The target was a DUF1653 domain-containing protein from Candidatus Woesebacteria, possibly a single domain of it.

Target sequence: MDHSTKKLDQQIAQAIQKVDIGGVYYHYKNSEKFYVVESVGFLEATEEVCVVYRALYDKGIVWVRTLENFIEKIGDTSRFVKVS

Starting nanobody (VHH), numbered sequentially along the chain: EVQLVESGGGLVQPGGSLRLSCAASGRTSSIKSMGWYRQAPGKGRELVAGIIPSIDLTGYADSVKGRFTISRDNAKNTLYLQMNSLRPEDTAVYYCAFGRRKALYGLEDFYDYWGQGTLVTVSS

Predicted structure:
């Protein structure tokens, strides 16, 4: 567990190549609602890499998903699509 | 510190147009969101339009979609609101607001700096 620090560092490095911290995204099912990625980190209990993101609307609720789920391809699109 | 000054309000007939300006001064490099709010007599402040300047992403209240356009001039630190097809219910004091966090049409708590407001009256 402590001996996996190097592996955790590698996971973070890979995550920031796949998701843009500070980037703005929408969920593929609702392209009118936007979110900003605030950070990436680990769920402590499972050591899964997660994406922390915040709604740009209403009260600005903060959401968390695993990296794998956040970047998942859904047919010809991604679950979250970056706004160019 | 950021200071905002609105201008361009006035009296206009229904169906008319106005363009509001918001001149910003001070340390604007940390600004990540900009917007226009309005307040009619006896009501709370409500969102009109917002923009995230880094990607030019805009959002509008349903009541103004298709009639109002938010824009900005990067060189002059000026935010604009073009208001077309004005209606009596658009009568309000209009405020510009700047925030240090990205927001598009969230709560006004996401905006750190506010102007003094400019009155728009739409009346025959």
């Amino acid at each position: 567990m402590d001996h996996s620090t190097k592996k955790l560092d590698q996971q973070i490095a890979q995550a920031i190549q796949k998701v843009d911290i500070g980037g703005v995204y929408y969920h593929y099912k609702n392209s009118e609602k936007f979110y900003v990625v605030e950070s990436v980190g680990f769920l402590e209990a499972t050591e899964e890499v997660c994406v922390v993101y915040r709604a740009l609307y209403d009260k600005g609720i903060v959401w968390v998903r695993t990296l794998e789920n956040f970047i998942e391809k859904i047919g010809d699109t991604s679950r979250f699509v970056k706004v160019s | 510190e950021v200071q905002l000054v609105e201008s361009g309000g006035g009296l206009v007939q229904p169906g008319g147009s106005l363009r509001l300006s918001c001149a910003a001064s001070g340390r604007t490099s940390s600004i990540k969101s900009m917007g226009w709010y309005r307040q009619a007599p006896g009501k709370g402040r409500e969102l009109v339009a917002g923009i995230i300047p880094s990607i030019d992403l805009t959002g509008y209240a349903d009541s103004v979609k298709g009639r109002f356009t938010i824009s900005r001039d990067n060189a002059k630190n000026t935010l604009y609101l073009q208001m077309n097809s004005l209606r009596p219910e658009d009568t309000a004091v209009y405020y510009c607001a700047f925030g240090r966090r990205k927001a598009l049409y969230g709560l006004e708590d996401f905006y750190d700096y506010w102007g003094q407001g400019t009155l728009v009256t739409v009346s025959s």

All structures and effects were computational predictions, and none was confirmed by experiment.

The first variant carried R101P in CDR3, where the arginine formed a salt bridge with target E38 and lay against the like-charged target R54. Predicted affinity was much lower, and the binder could not be placed reliably. Proline removes both the charge and the backbone NH, and its rigidity may have distorted the loop.

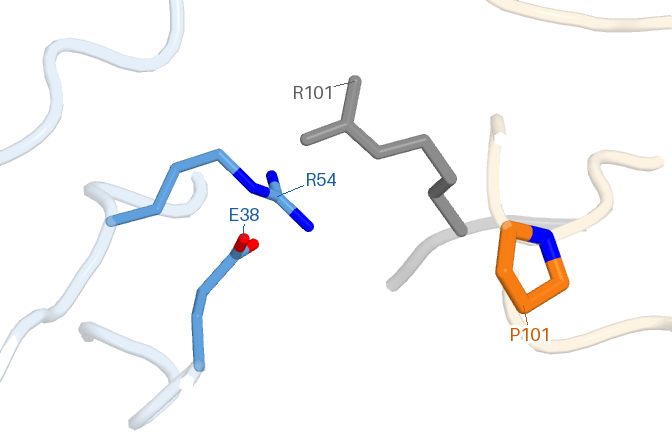
R101P overlaid on the template's pose near target E38 and R54, with the old side chain gray, the new one orange and target residues blue. Throughout, dashed lines are the polar contacts of just the one model drawn; only those that persist from model to model count as bonds in the text.

I55L in CDR2 was combined with K102E in CDR3. I55 had rested on target V24 and V83, while K102 hydrogen-bonded to the backbone of target G22 and, through its own backbone, to target R54. Predicted binding was weaker. The model gave no dependable binding geometry, and this variant alone could not separate the two mutations.

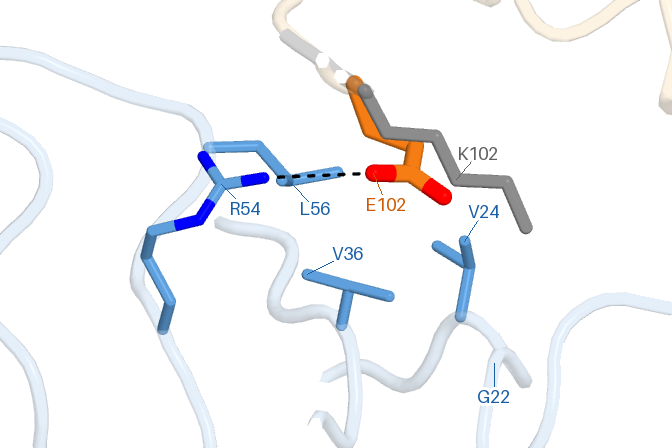
K102E with target G22, V24, V36, R54 and L56.

A103F replaced a CDR3 alanine that only grazed target L56. The mutation was expected to enhance affinity, and the variant became the template. F103 packed against target L56 and Y57, and binder L104 gained a contact with L56. Covering this hydrophobic part of the target loop apparently outweighed the accompanying loss of the salt bridge between binder R101 and target E38.

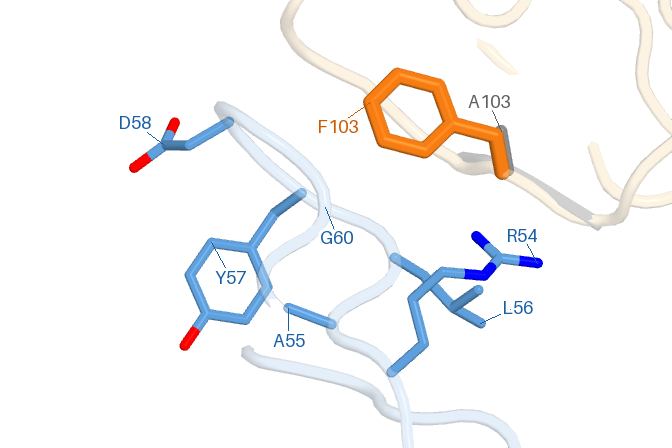
A103F beside target R54, A55, L56, Y57, D58 and G60.

K102E was next tested alone, replacing the lysine bonded to target G22 and R54. It was predicted to be strongly deleterious. The glutamate kept the backbone bond to R54 and added a salt bridge with it, but lost G22. Binder L104 also lost its packing on target L56, and binder F110 on target R54 and G60, suggesting that the new charge pair came at the expense of nearby packing.

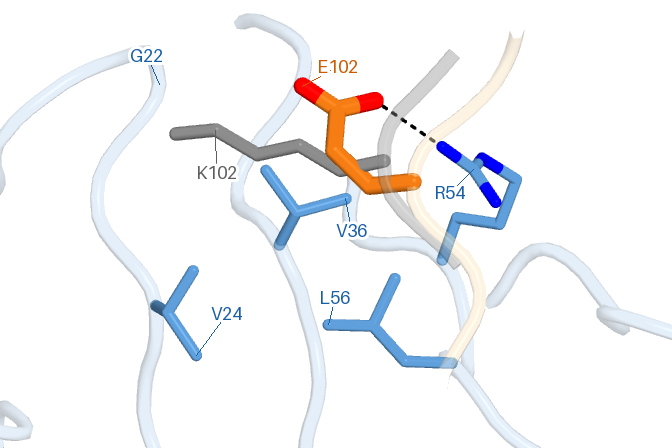
K102E among target G22, V24, V36, R54 and L56.

Y105W and F110R changed two aromatic residues of CDR3. Y105 had packed on target Y57 and made backbone-to-backbone hydrogen bonds with target L56 and D58; F110 had lain against target R54, K59 and G60. The pair was expected to reduce affinity sharply, and no credible complex emerged. An arginine could be repelled by R54 and K59, although the tryptophan may also have contributed.

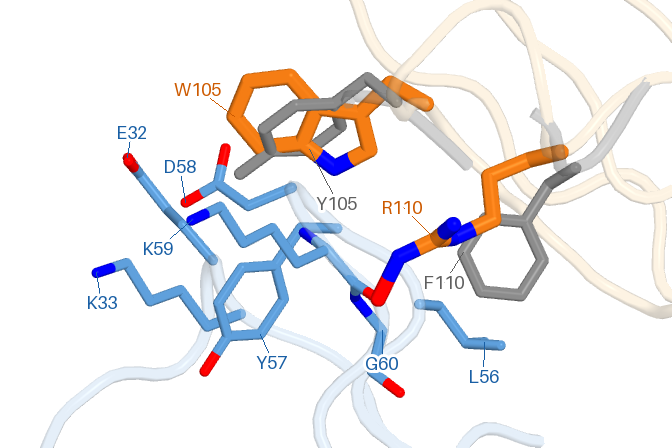
Y105W and F110R with target E32, K33 and L56 through G60.

Another variant paired Y105H with L107S. The tyrosine had contacted target L56, Y57 and D58, and L107, also in CDR3, had made a backbone bond with D58 and leaned on target K59. Predicted binding was far weaker, with the binder's position left uncertain. Both replacements were smaller and more polar, but their individual effects were unresolved here.

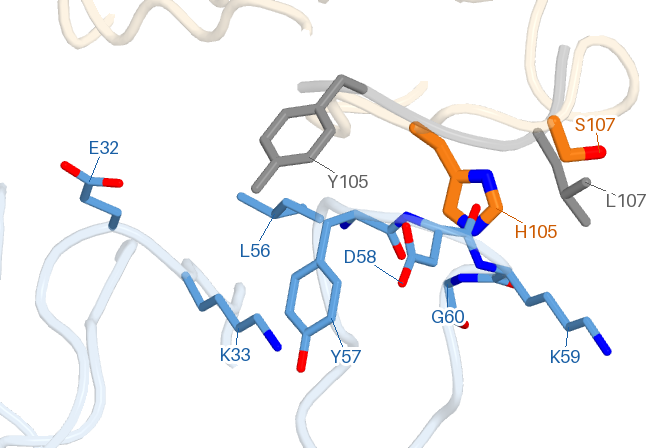
Y105H and L107S overlaid on the template's pose, with target E32, K33 and L56 through G60.

K102Y put an aromatic ring in place of the lysine that bonded to target G22 and R54. This was predicted to be neutral, and the template was retained. The tyrosine preserved the backbone bond to R54 and exchanged the G22 bond for packing on V36, in a target strand. The position evidently did not require a positive charge.

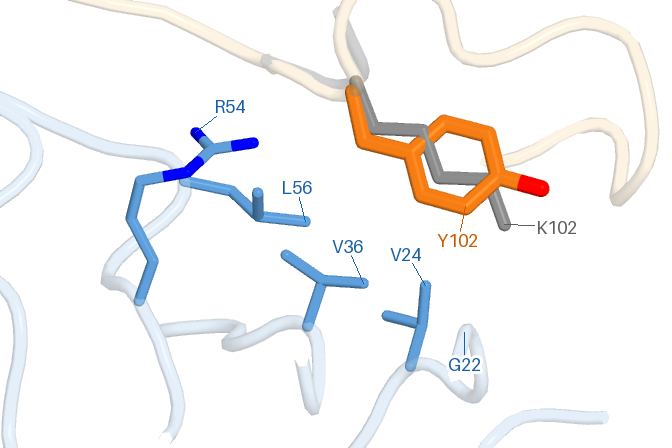
K102Y near target G22, V24, V36, R54 and L56.

Y105W was then combined with F110Y, altering the rings that lay on target Y57 and on target R54, K59 and G60, respectively. Predicted affinity was lower. W105 reproduced the tyrosine's contacts, while Y110 still packed on R54 and G60 and hydrogen-bonded to the backbone of K59 and G60, but no longer packed on K59. The contacts did not clearly explain the decline or assign it to either mutation.

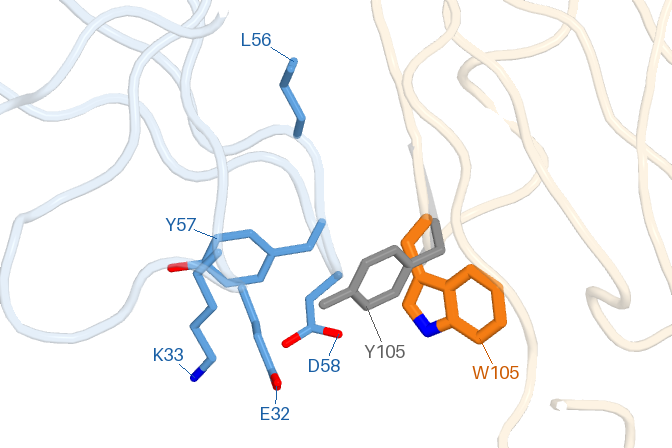
Y105W next to target E32, K33, L56, Y57 and D58.

F103N substituted a small amide for the ring covering target L56 and Y57. It was expected to hurt considerably, and the model found no convincing arrangement of the chains. A polar side chain was probably a poor partner for this hydrophobic patch.

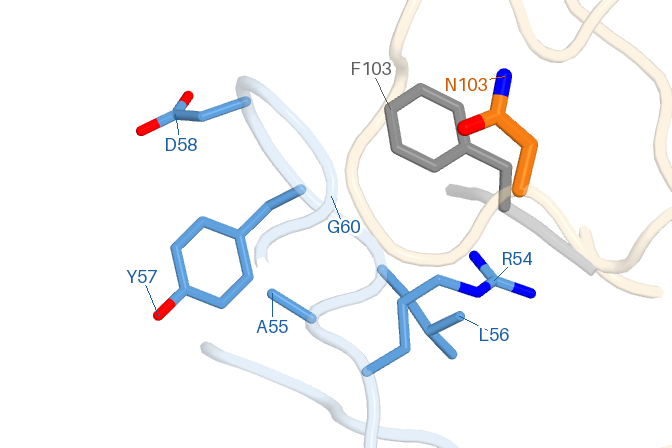
F103N overlaid on the template's pose, with target R54 through D58 and G60.

L57I in CDR2 was introduced together with K102I. Binder L57 had packed on target F34, and K102 had bonded to target G22 and R54. Predicted binding was stronger, and both mutations entered the template. I57 reached target V83 as well as F34, while I102 gave up G22, packed on target V36 and L56, and kept the backbone bond to R54. Both isoleucines extended nonpolar contact, a plausible source of the gain, though neither was introduced alone.

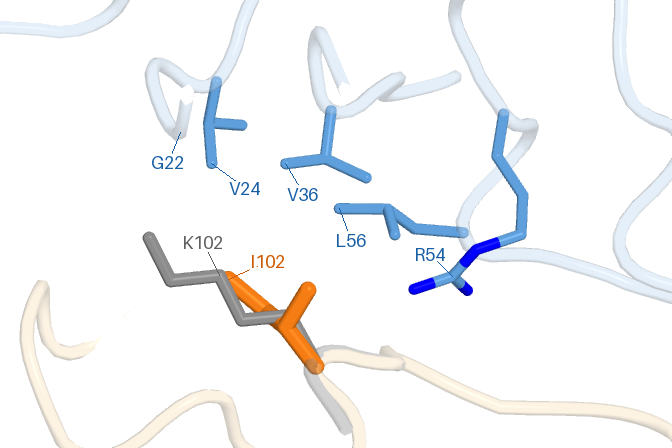
K102I with target G22, V24, V36, R54 and L56.

F110A removed the ring that rested on target R54, K59 and G60. Predicted affinity was markedly lower. The alanine made no persistent contact with the target, and neighboring contacts shifted: binder F103 and L107 gained packing on target G60 and D58, whereas binder I102 and L104 lost theirs on target V36 and L56. The ring may therefore have helped seat the rest of CDR3.

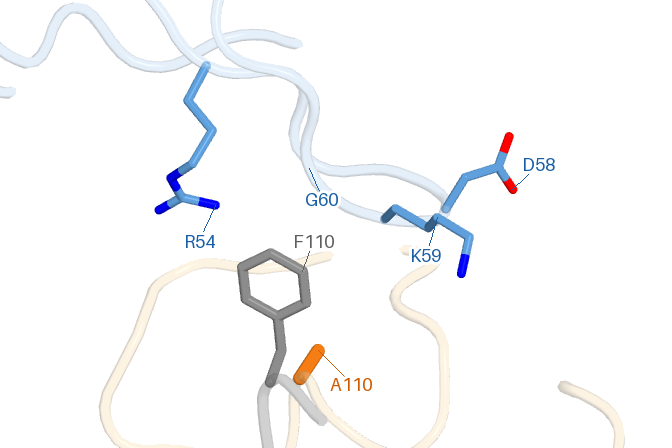
F110A opposite target R54, D58, K59 and G60.

Y105E replaced the tyrosine that packed on target Y57 and paired with the backbone of target L56 and D58. The mutation was expected to reduce affinity. Glutamate kept all of these contacts, so the cause was not evident from them. It may have covered Y57 less well than a ring, or been disfavored near the acidic target E32 and D58.

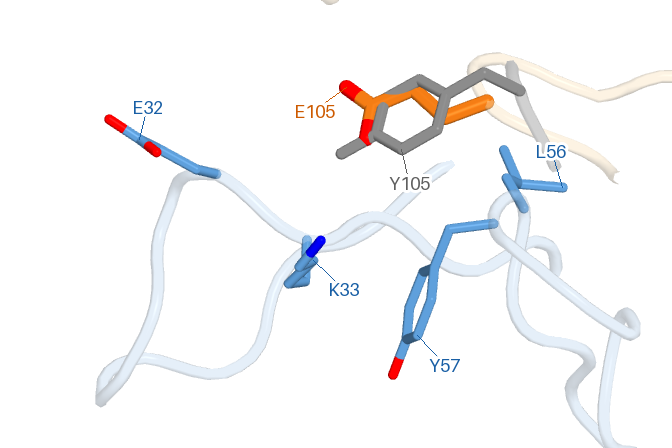
Y105E beside target E32, K33, L56 and Y57.

L107S alone shortened the residue that touched target K59 and made a backbone bond with target D58. It was predicted to be beneficial and was carried into the template. Serine kept the bond and lost the K59 packing; a small polar group may suit this charged stretch better than leucine. The result also pointed to Y105H as the likelier liability in the earlier pair, although the template had since changed.

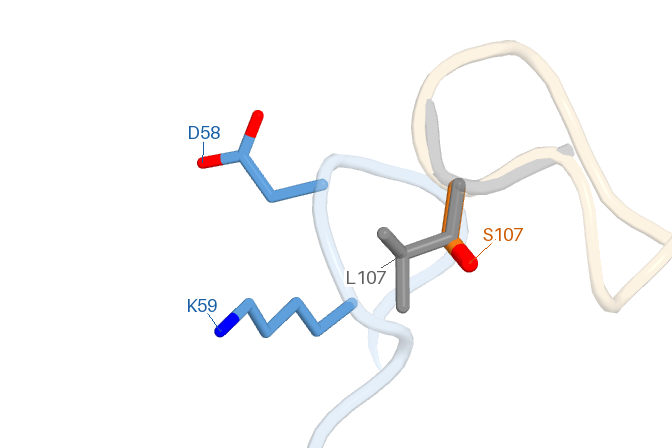
L107S with target D58 and K59.

F103G deleted the side chain packed against target L56 and Y57. Predicted binding was much weaker, and no trustworthy model of the complex was obtained. Glycine would leave the patch uncovered and loosen the loop, consistent with the preference for phenylalanine over alanine and asparagine.

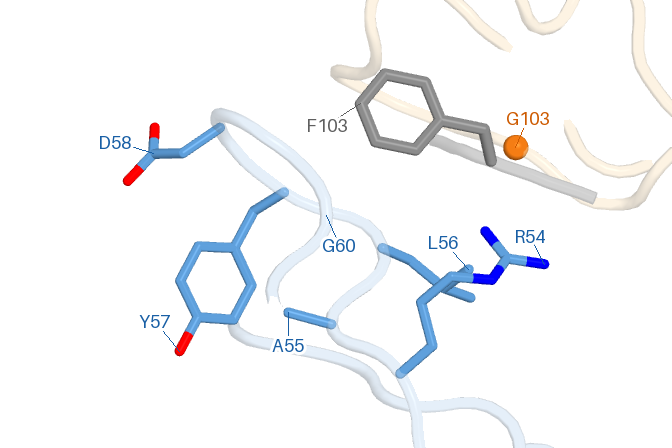
F103G near target R54, A55, L56, Y57, D58 and G60.

I55L was tested by itself at a CDR2 position that now contacted only target V24. Predicted affinity was essentially unchanged, and the template kept its isoleucine. Leucine packed on the same valine, suggesting that either aliphatic shape sufficed and that K102E had been the main burden when the two were combined.

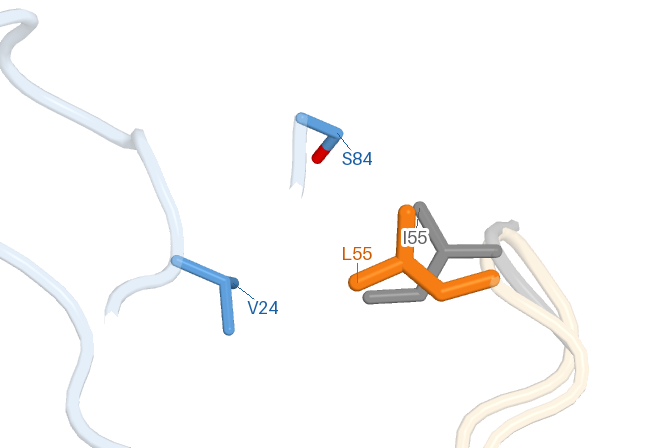
I55L alongside target V24 and S84.

F110L exchanged the ring on target R54, K59 and G60 for a branched aliphatic group. This was predicted to be highly deleterious. Leucine retained only the K59 contact, so hydrophobicity alone did not appear sufficient to span the site.

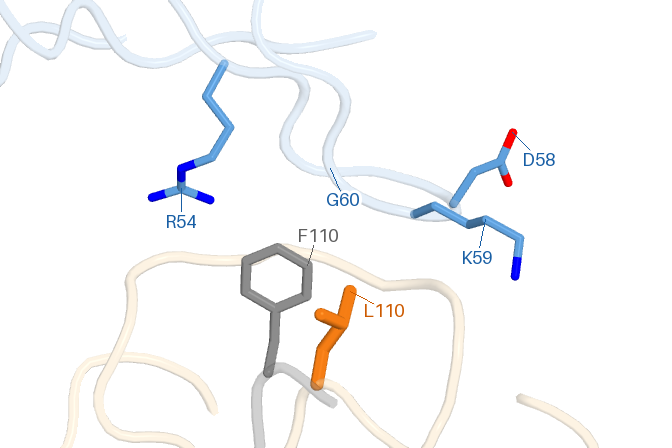
F110L with target R54, D58, K59 and G60.

F110Q placed a polar amide at the same position, again replacing the ring against target R54, K59 and G60. It was expected to hurt substantially. Glutamine merely brushed target D58 and K59, and a new salt bridge between binder K65 and target E32 did not compensate. A flat aromatic face probably fitted better against the glycine and the long basic side chains.

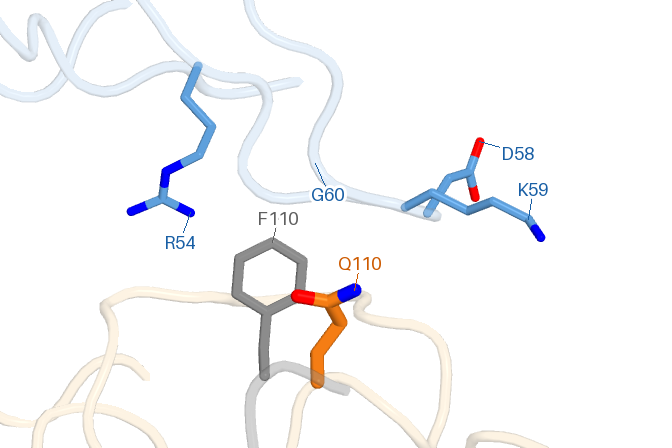
F110Q facing target R54, D58, K59 and G60.

I57S changed the CDR2 isoleucine that packed on target F34 and V83. Predicted affinity was lower. Serine still touched F34 but no longer reached V83, suggesting that these strand residues were better matched by a larger nonpolar side chain.

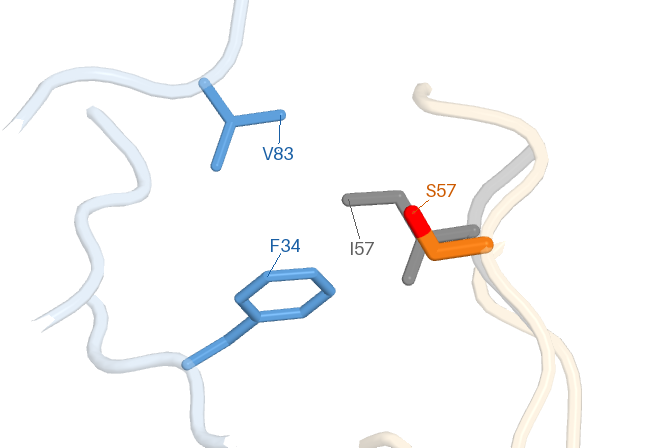
I57S near target F34 and V83.

The best design overall carried L57I, K102I, A103F and L107S. Its predicted binding was far stronger than that of the starting nanobody, and its interface was modelled with confidence.

Final sequence: EVQLVESGGGLVQPGGSLRLSCAASGRTSSIKSMGWYRQAPGKGRELVAGIIPSIDITGYADSVKGRFTISRDNAKNTLYLQMNSLRPEDTAVYYCAFGRRIFLYGSEDFYDYWGQGTLVTVSS

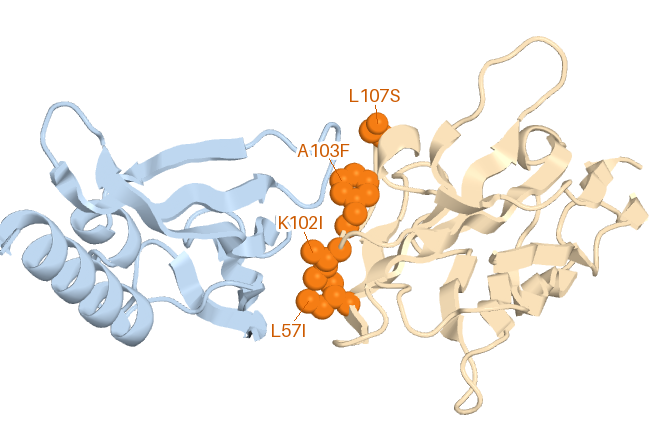
The final complex, with the target pale blue, the binder pale orange and side chains that differ from the start shown as orange spheres.

Overall, the predictions favored a CDR3 that paired with the target backbone and covered the adjacent hydrophobic surface. Binder L104, Y105 and S107 made backbone bonds with target L56 and D58, and the backbone of binder I102 bonded to target R54. Around these bonds, the preferred side chains were phenylalanine at binder position 103 on target L56 and Y57, tyrosine at 105 on Y57, and phenylalanine at 110 across target R54, K59 and G60. Binder L104, which was never varied, covered target F34 and L56. Aliphatic residues suited the target strands: isoleucine or leucine at binder position 55 on V24, isoleucine at 57 on F34 and V83, and isoleucine at 102 on V36. At 107, serine was preferred to leucine.

The predictions disfavored proline at binder position 101, glutamate at 102 or 105, small or polar residues at 103, serine at 57, and nonaromatic residues at 110. Tryptophan or histidine at 105 and tyrosine at 110 appeared only in unfavorable pairs, so their individual effects remained uncertain. New salt bridges did not offset lost packing in the variants that formed them.